Scientist: The target is Fe2+ transport system protein A from the Terrabacteria group: MMSLAKGKLNMPYTVNSVNTDREDIREFLFTLGCYPGEKVTIISKLASNFIINVKDARYSIDEDLAQAIMV

The starting minibinder is: DENKRFLLVIPVTYIDENFKKQQIIFFLTGGAFKGATTKDEIIDVIKFVVDFLLEENGATGVTAKFKVIPKIGEAVTFDTIEDAAERVLEILNQ

Structure prediction before any mutation:
């Protein structure tokens, strides 16, 4: 199990958990579809920001959020 | 700790090169603003992230909202980057 922040581009990962001490961040990521069993793919990385695809939608998340997503 | 005191959510809509309406939502934590001490520096961080991606996609017709969600207190959505950056600066100085 590793964080999404260490993931390879264009590889679909399956979310295992969201590891954060902030329940509002966990709930927020779950609203996007970043919950256990769902697929997440990194489209690009730039300056510690990650463009991800989840459920056919695109989001830009920073490194702290990407580190919280365990795959 | 202090870098995780808020979440900035920026839904951006734009027109792509194929004249189709697109949306991308940017999420920045307090950690994205590490080292920023002025409103202008906060604006620069937001613009660096948002403008780079929009330029890469040939975006036109860009509209954005800026929702600041503090760890403590009510979330507020701003229509301008300047007002959002002011709120971010307030949180960082708490």
């Amino acid at each position: 199990m590793m964080s999404l922040a260490k993931g390879k581009l264009n590889m679909p990962y399956t979310v295992n958990s969201v590891n954060t001490d902030r329940e509002d961040i966990r709930e927020f990521l779950f609203t996007l579809g970043c919950y256990p069993g769902e697929k997440v793919t990194i489209i690009s990385k730039l300056a510690s920001n990650f463009i991800i695809n989840v459920k056919d939608a695109r989001y830009s998340i920073d490194e702290d959020l990407a580190q919280a997503i365990m795959v | 700790d202090e870098n995780k005191r808020f979440l900035l959510v920026i839904p951006v809509t734009y027109i792509d090169e194929n004249f189709k309406k697109q949306q991308i939502i940017f999420f920045l934590t307090g950690g994205a603003f590490k080292g920023a001490t002025t409103k202008d520096e906060i604006i620069d961080v937001i613009k660096f992230v948002v403008d780079f991606l929009l330029e890469e996609n040939g975006a036109t017709g860009v509209t954005a909202k800026f929702k600041v969600i503090p760890k403590i207190g009510e979330a507020v959505t701003f229509d301008t980057i300047e007002d959002a950056a002011e709120r971010v600066l307030e949180i960082l100085n708490q």

Colleague: All structures and binding effects here are computed predictions, not laboratory measurements.

Scientist: What does L7Y do in the binder?

Colleague: Leu7, on the first strand, rests against the target's Phe28. The substitution is predicted to be harmless, and the starting design remains the baseline, the one to beat. Tyr7 meets the target's Arg22 and Ile25 instead, perhaps an even trade.

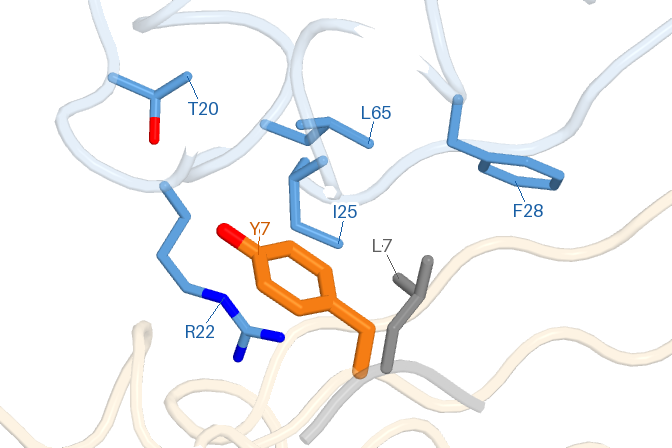
L7Y near target Arg22, Ile25 and Phe28, with the old side chain gray, the new one orange and target residues blue. In every panel, a dashed line is a polar contact in that particular model; some don't hold up in repeat predictions, and the text doesn't count them.

Scientist: And F52K?

Colleague: Phe52, on the binder's first helix, lies against the target's Leu46. Predicted affinity rises sharply, making this the baseline. Lys52 touches both Leu46 and Ala47 of the target, and binder Glu56 now reaches Leu46 too. Lysine may suit a partly exposed site, since its carbon chain can cover nonpolar groups while its charge stays in water.

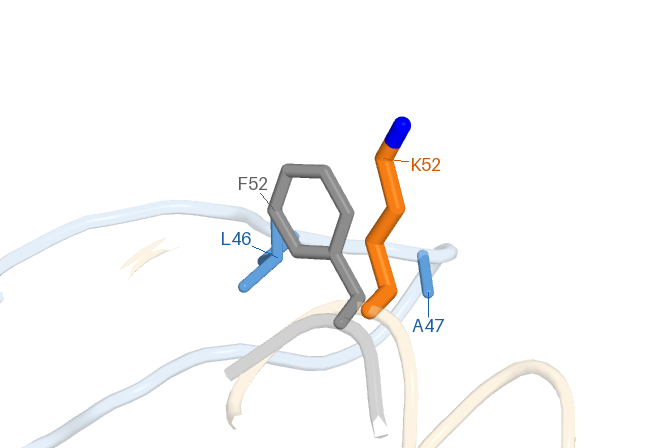
F52K beside target Leu46 and Ala47.

Scientist: With Lys52 in place, how does Y14S/I24L fare?

Colleague: Binder Tyr14 grazes the target's Arg58, while Ile24, on the second strand, contacts target Ile51, Arg58 and Tyr59. The pair gives a large predicted loss. Ser14 has no stable contact, and Leu24 misses Ile51. Elsewhere, Lys52 leaves target Ala47, although binder Thr29 and Lys71 pick up target Asp64 and Arg22, respectively. Losing either an aromatic ring or a strand-favoring isoleucine could be responsible.

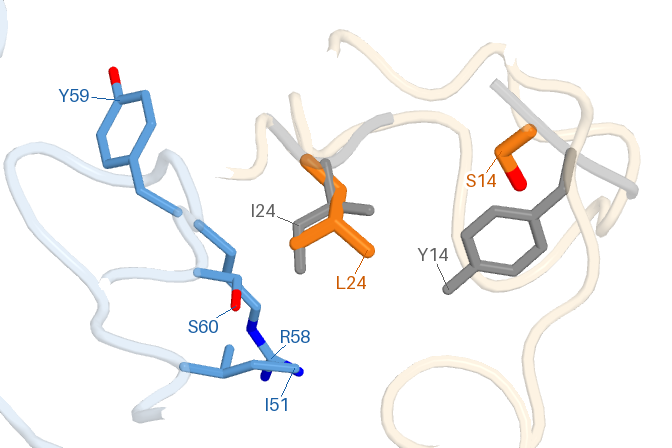
Y14S/I24L with target Ile51, Arg58 and Tyr59.

Scientist: What about K52L/L53V on the helix?

Colleague: Lys52 covers the target's Leu46 and Ala47, and Leu53 its Leu46 and Ile51. Predicted affinity falls, so the baseline stands. Both new residues keep those partners, while binder Ile24 loses target Ile51 and binder Ile25 gains a backbone hydrogen bond to target Arg58. Valine is shorter and less suited to helices, which may matter, but its effect cannot be separated from the loss of lysine.

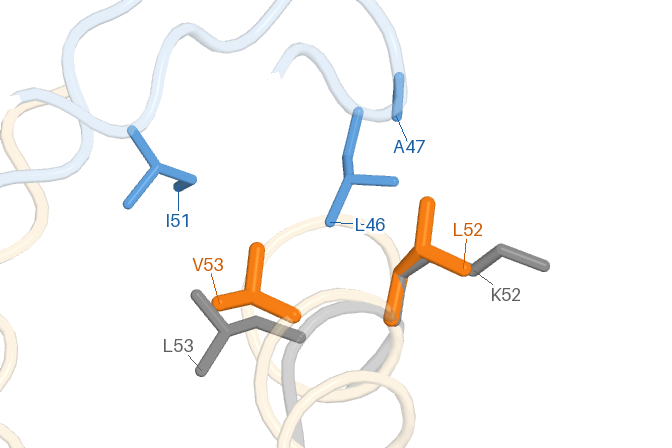
K52L/L53V facing target Leu46, Ala47 and Ile51.

Scientist: What happens with I25L/F27W?

Colleague: Both sit on the binder's second strand. Ile25 touches target Tyr59 and makes a backbone hydrogen bond with Ser60. Phe27 pairs its backbone with target Ser60 and Asp62, and its ring lies among Phe28, Leu32, Tyr59, Ile61 and Leu65. This design is predicted to be very harmful. The binder can no longer be placed reliably, so there are no new contacts to read. Tryptophan may be too bulky for the strands to pair, though Leu25 could contribute.

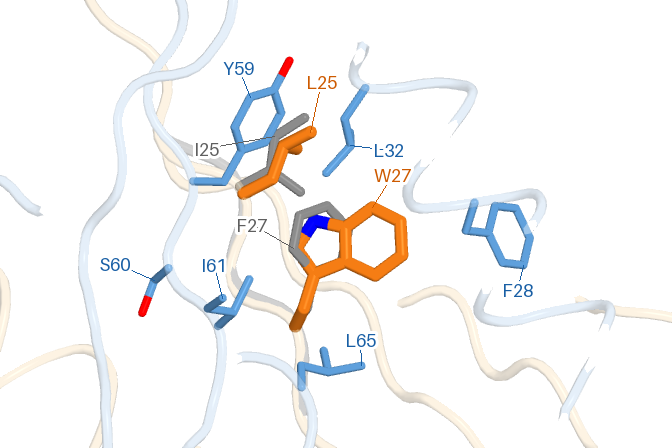
I25L/F27W among target Phe28, Leu32, Tyr59 and Ile61.

Scientist: And the combination L7A/I25L?

Colleague: Binder Leu7 leans on target Phe28, and binder Ile25 has its Tyr59 and Ser60 contacts. Predicted affinity falls steeply. Leu25 preserves both contacts, whereas Ala7 leaves Phe28 and only skims target Arg22. Lost hydrophobic cover is a plausible cause, but neither substitution appears alone.

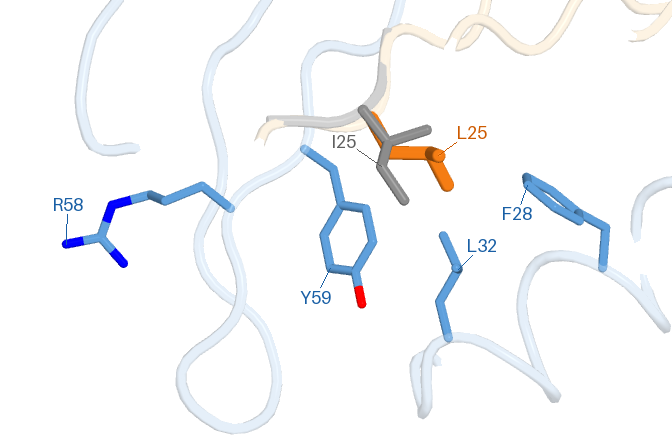
I25L near target Phe28, Leu32, Arg58 and Tyr59.

Scientist: How does F6E compare with the baseline?

Colleague: Phe6, on the binder's first strand, only brushes the target's Arg22. The predicted loss is large. Glu6 brushes the same residue, so the contacts offer no explanation. The ring may support the binder's own fold.

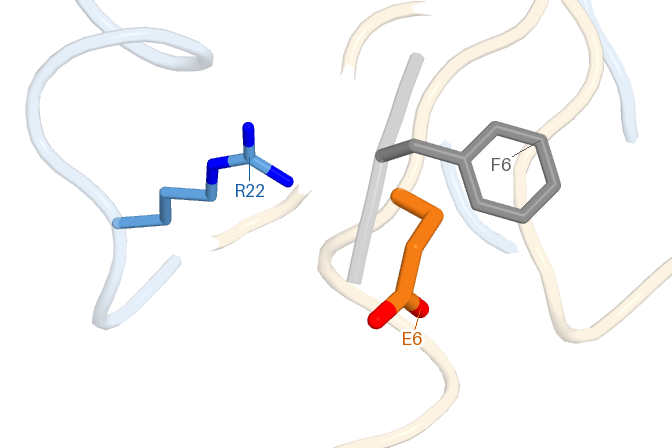
F6E beside target Arg22.

Scientist: What does T29K do?

Colleague: Thr29, on the second strand, hydrogen-bonds to the target's Asp62 and Asp64, adds a backbone bond to Asp62, and nestles against Leu65. Lysine is predicted to be very harmful. No dependable bound arrangement emerges. Although a positive charge looks attractive near two aspartates, a long side chain probably cannot reproduce threonine's close hydrogen bonds.

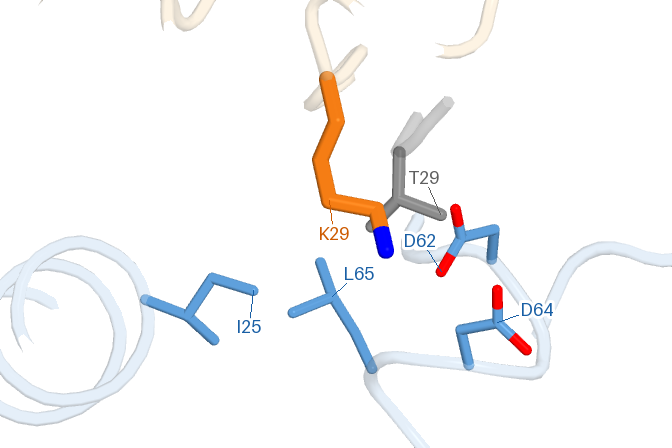
T29K with target Asp62, Asp64 and Leu65.

Scientist: And V49F?

Colleague: Val49, on the binder's first helix, sits against the target's Asn49. Predicted affinity falls a long way. Phe49 still meets Asn49, but binder Lys52 loses target Ala47, suggesting that the larger ring disturbs how the helix sits.

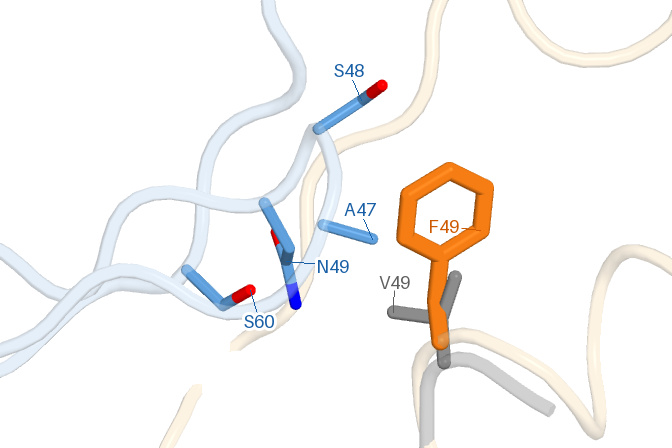
V49F near target Ala47, Asn49 and Ser60.

Scientist: What comes of L28K?

Colleague: Binder Leu28, on the second strand, has only marginal contact with target Asn49 and Asp62. The result is a large predicted loss. Lys28 is just as marginal. Binder Ile25 gains a backbone bond to target Arg58, but Lys52 and Glu56 lose target Ala47 and Leu46, respectively. The leucine may help hold the binder's strand and helix together.

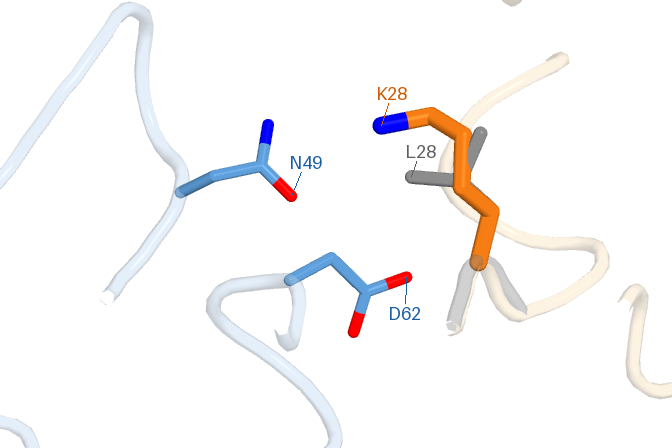
L28K beside target Asn49 and Asp62.

Scientist: How about R5E/T29H?

Colleague: Arg5, in a binder loop, grazes target Arg22, and Thr29 bonds to the target's Asp62 and Asp64. Together the substitutions are predicted to be highly harmful. The binder's position becomes uncertain, as with T29K. That fits a need for threonine's compact hydroxyl group, although Glu5 may share the blame.

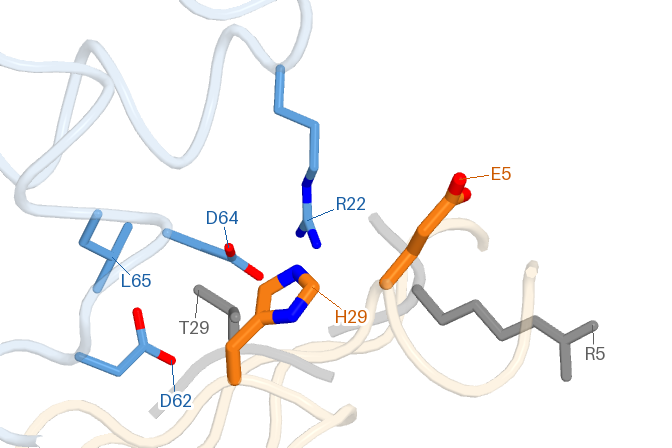
R5E/T29H with target Arg22, Asp62 and Asp64.

Scientist: What does F6W give?

Colleague: Binder Phe6 has just its glancing contact with target Arg22. Predicted affinity falls sharply. Trp6 is equally peripheral, and binder Lys4 gains a contact with target Asp64, neither of which explains the loss. Since glutamate and tryptophan both fare badly, the fold may need phenylalanine's particular size and shape.

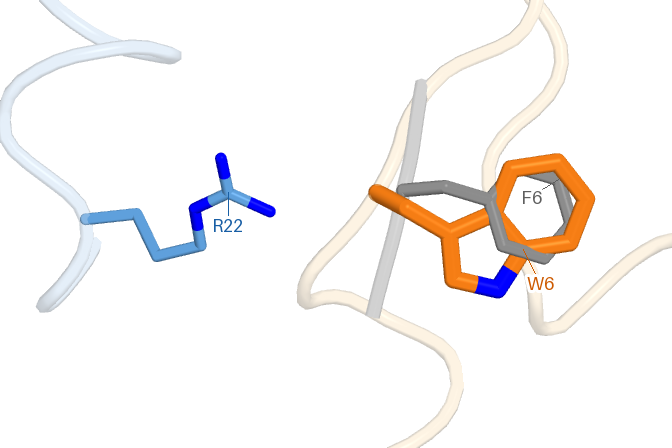
F6W next to target Arg22.

Scientist: And G31L?

Colleague: Gly31, in the loop after the binder's second strand, scarcely reaches the target's Asp64. This is a predicted loss. Leu31 does press against Asp64, but a nonpolar group is a poor partner for a carboxylate, and the loop may need glycine's flexibility.

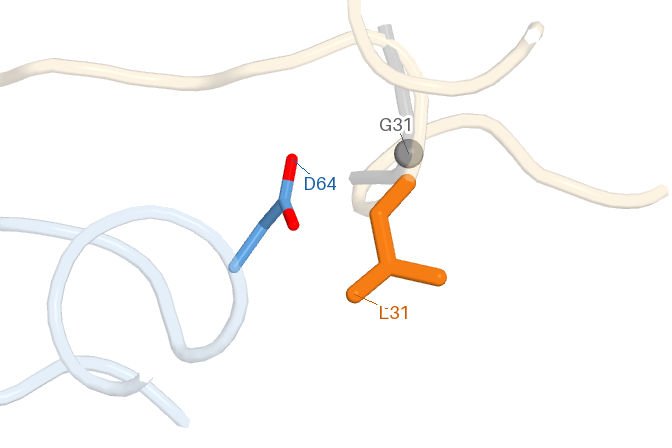
G31L beside target Asp64.

Scientist: How does V49M fare?

Colleague: Binder Val49 rests on target Asn49. Methionine is predicted to be very harmful. It only skims target Ala47 and Asn49, though binder Thr29 gains packing against target Asp64. Together with V49F, this suggests a space suited to a compact side chain.

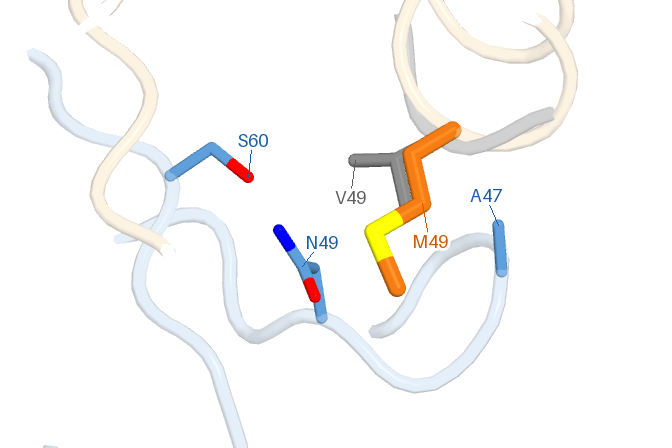
V49M near target Ala47, Asn49 and Ser60.

Scientist: What about F27A/F48D?

Colleague: Binder Phe27 contacts the target's hydrophobic patch of Phe28, Leu32, Tyr59, Ile61 and Leu65, while Phe48, on the helix, touches target Ala47. The predicted gain is large, and this becomes the baseline. Ala27 keeps only Phe28 from that patch but retains the backbone bonds to target Ser60 and Asp62. Asp48 hardly reaches Ala47. Binder Leu7 and Thr29 gain packing against target Leu65 and Asp64, while Ile24 and Glu56 lose target Ile51 and Leu46. Alanine may let the strand settle more comfortably, or aspartate may suit an exposed helix position. Neither can be credited alone.

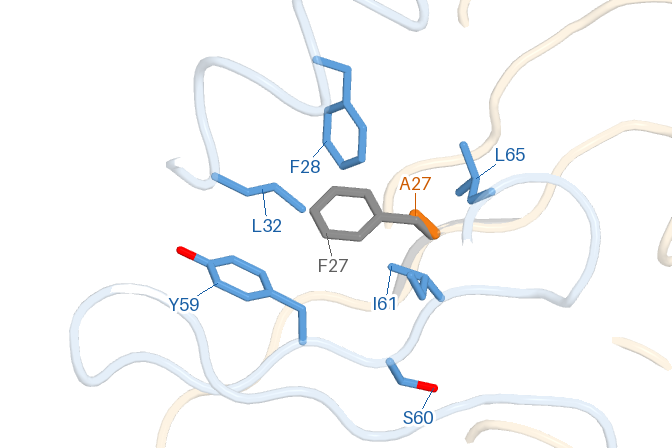
F27A among target Phe28, Leu32, Tyr59, Ile61 and Leu65.

Scientist: On that baseline, what does G30D do?

Colleague: Gly30, in the loop after the second strand, has no lasting contact with the target. The substitution is predicted to be helpful and joins the baseline. Asp30 forms a salt bridge with target Arg22, the likely source of the gain. Binder Thr29 and Lys71 also reach the target's Ile25 and Asp24, respectively, while Leu7 leaves target Leu65.

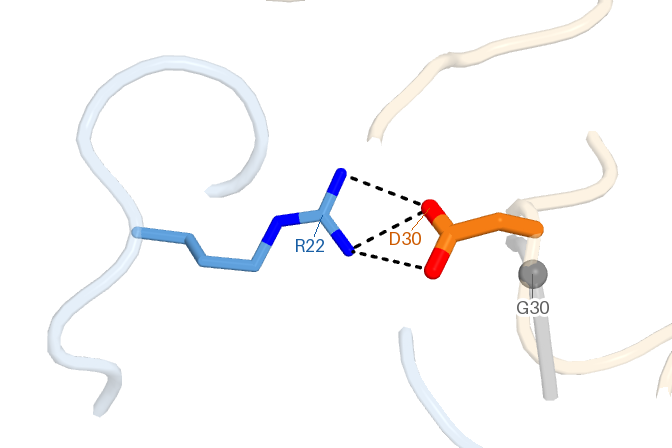
G30D beside target Arg22.

Scientist: And I25K?

Colleague: Binder Ile25 lies against target Tyr59 and pairs its backbone with Ser60. Predicted affinity is about unchanged, so the baseline keeps isoleucine. Lys25 preserves both interactions, though binder Thr29 loses its packing against target Asp64. Lysine's carbon chain can probably stand in against the tyrosine ring.

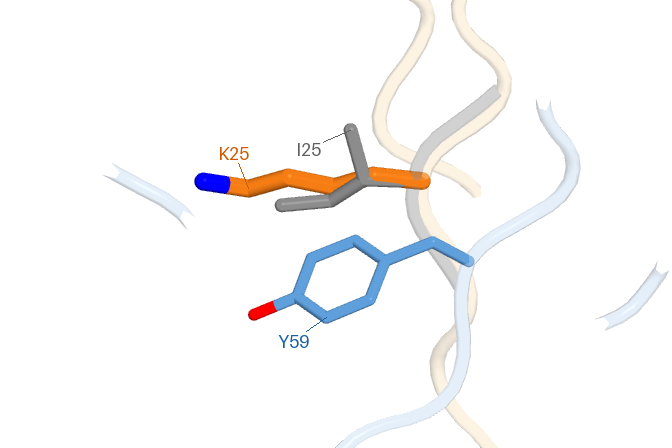
I25K next to target Tyr59.

Scientist: Which design ranks highest overall?

Colleague: The one carrying F27A/G30D/F48D/F52K, a large predicted gain over the start, with a confidently modelled interface: DENKRFLLVIPVTYIDENFKKQQIIFALTDGAFKGATTKDEIIDVIKDVVDKLLEENGATGVTAKFKVIPKIGEAVTFDTIEDAAERVLEILNQ

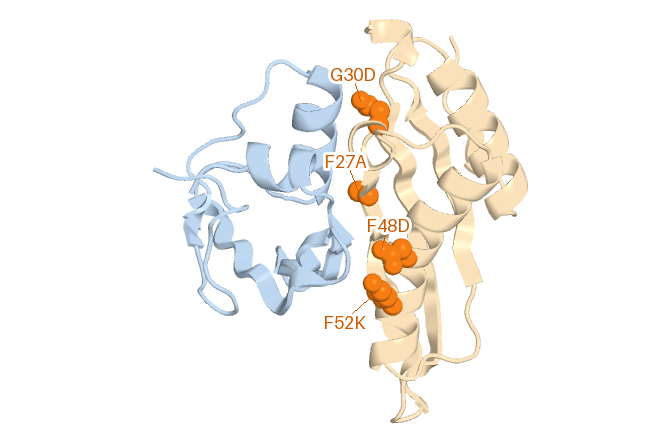
The final complex, with the target pale blue, the binder pale orange and the F27A/G30D/F48D/F52K side chains as orange spheres.

Scientist: So what does this target want from a binder?

Colleague: The predictions favor a strand whose backbone, at binder positions 25 and 27, pairs with the target's Ser60 and Asp62, followed by Thr29 bonding to target Asp62 and Asp64. Position 25 accepts isoleucine or lysine against target Tyr59. Alanine is enough at 27, at least alongside Asp48, with binder Leu7 and Val9 also covering target Phe28. An aspartate at 30 complements target Arg22, and binder Tyr14 and Ile24 engage target Arg58.

On the helix, they favor compact Val49 against target Asn49, lysine over phenylalanine at 52 beside target Leu46 and Ala47, and Leu53 against target Leu46 and Ile51.

They argue against larger side chains at binder positions 29 and 49, leucine at 31 and, less certainly, tryptophan at 27. They also favor keeping binder Phe6 and Leu28, which hardly meet the target but may support the fold that presents the interface.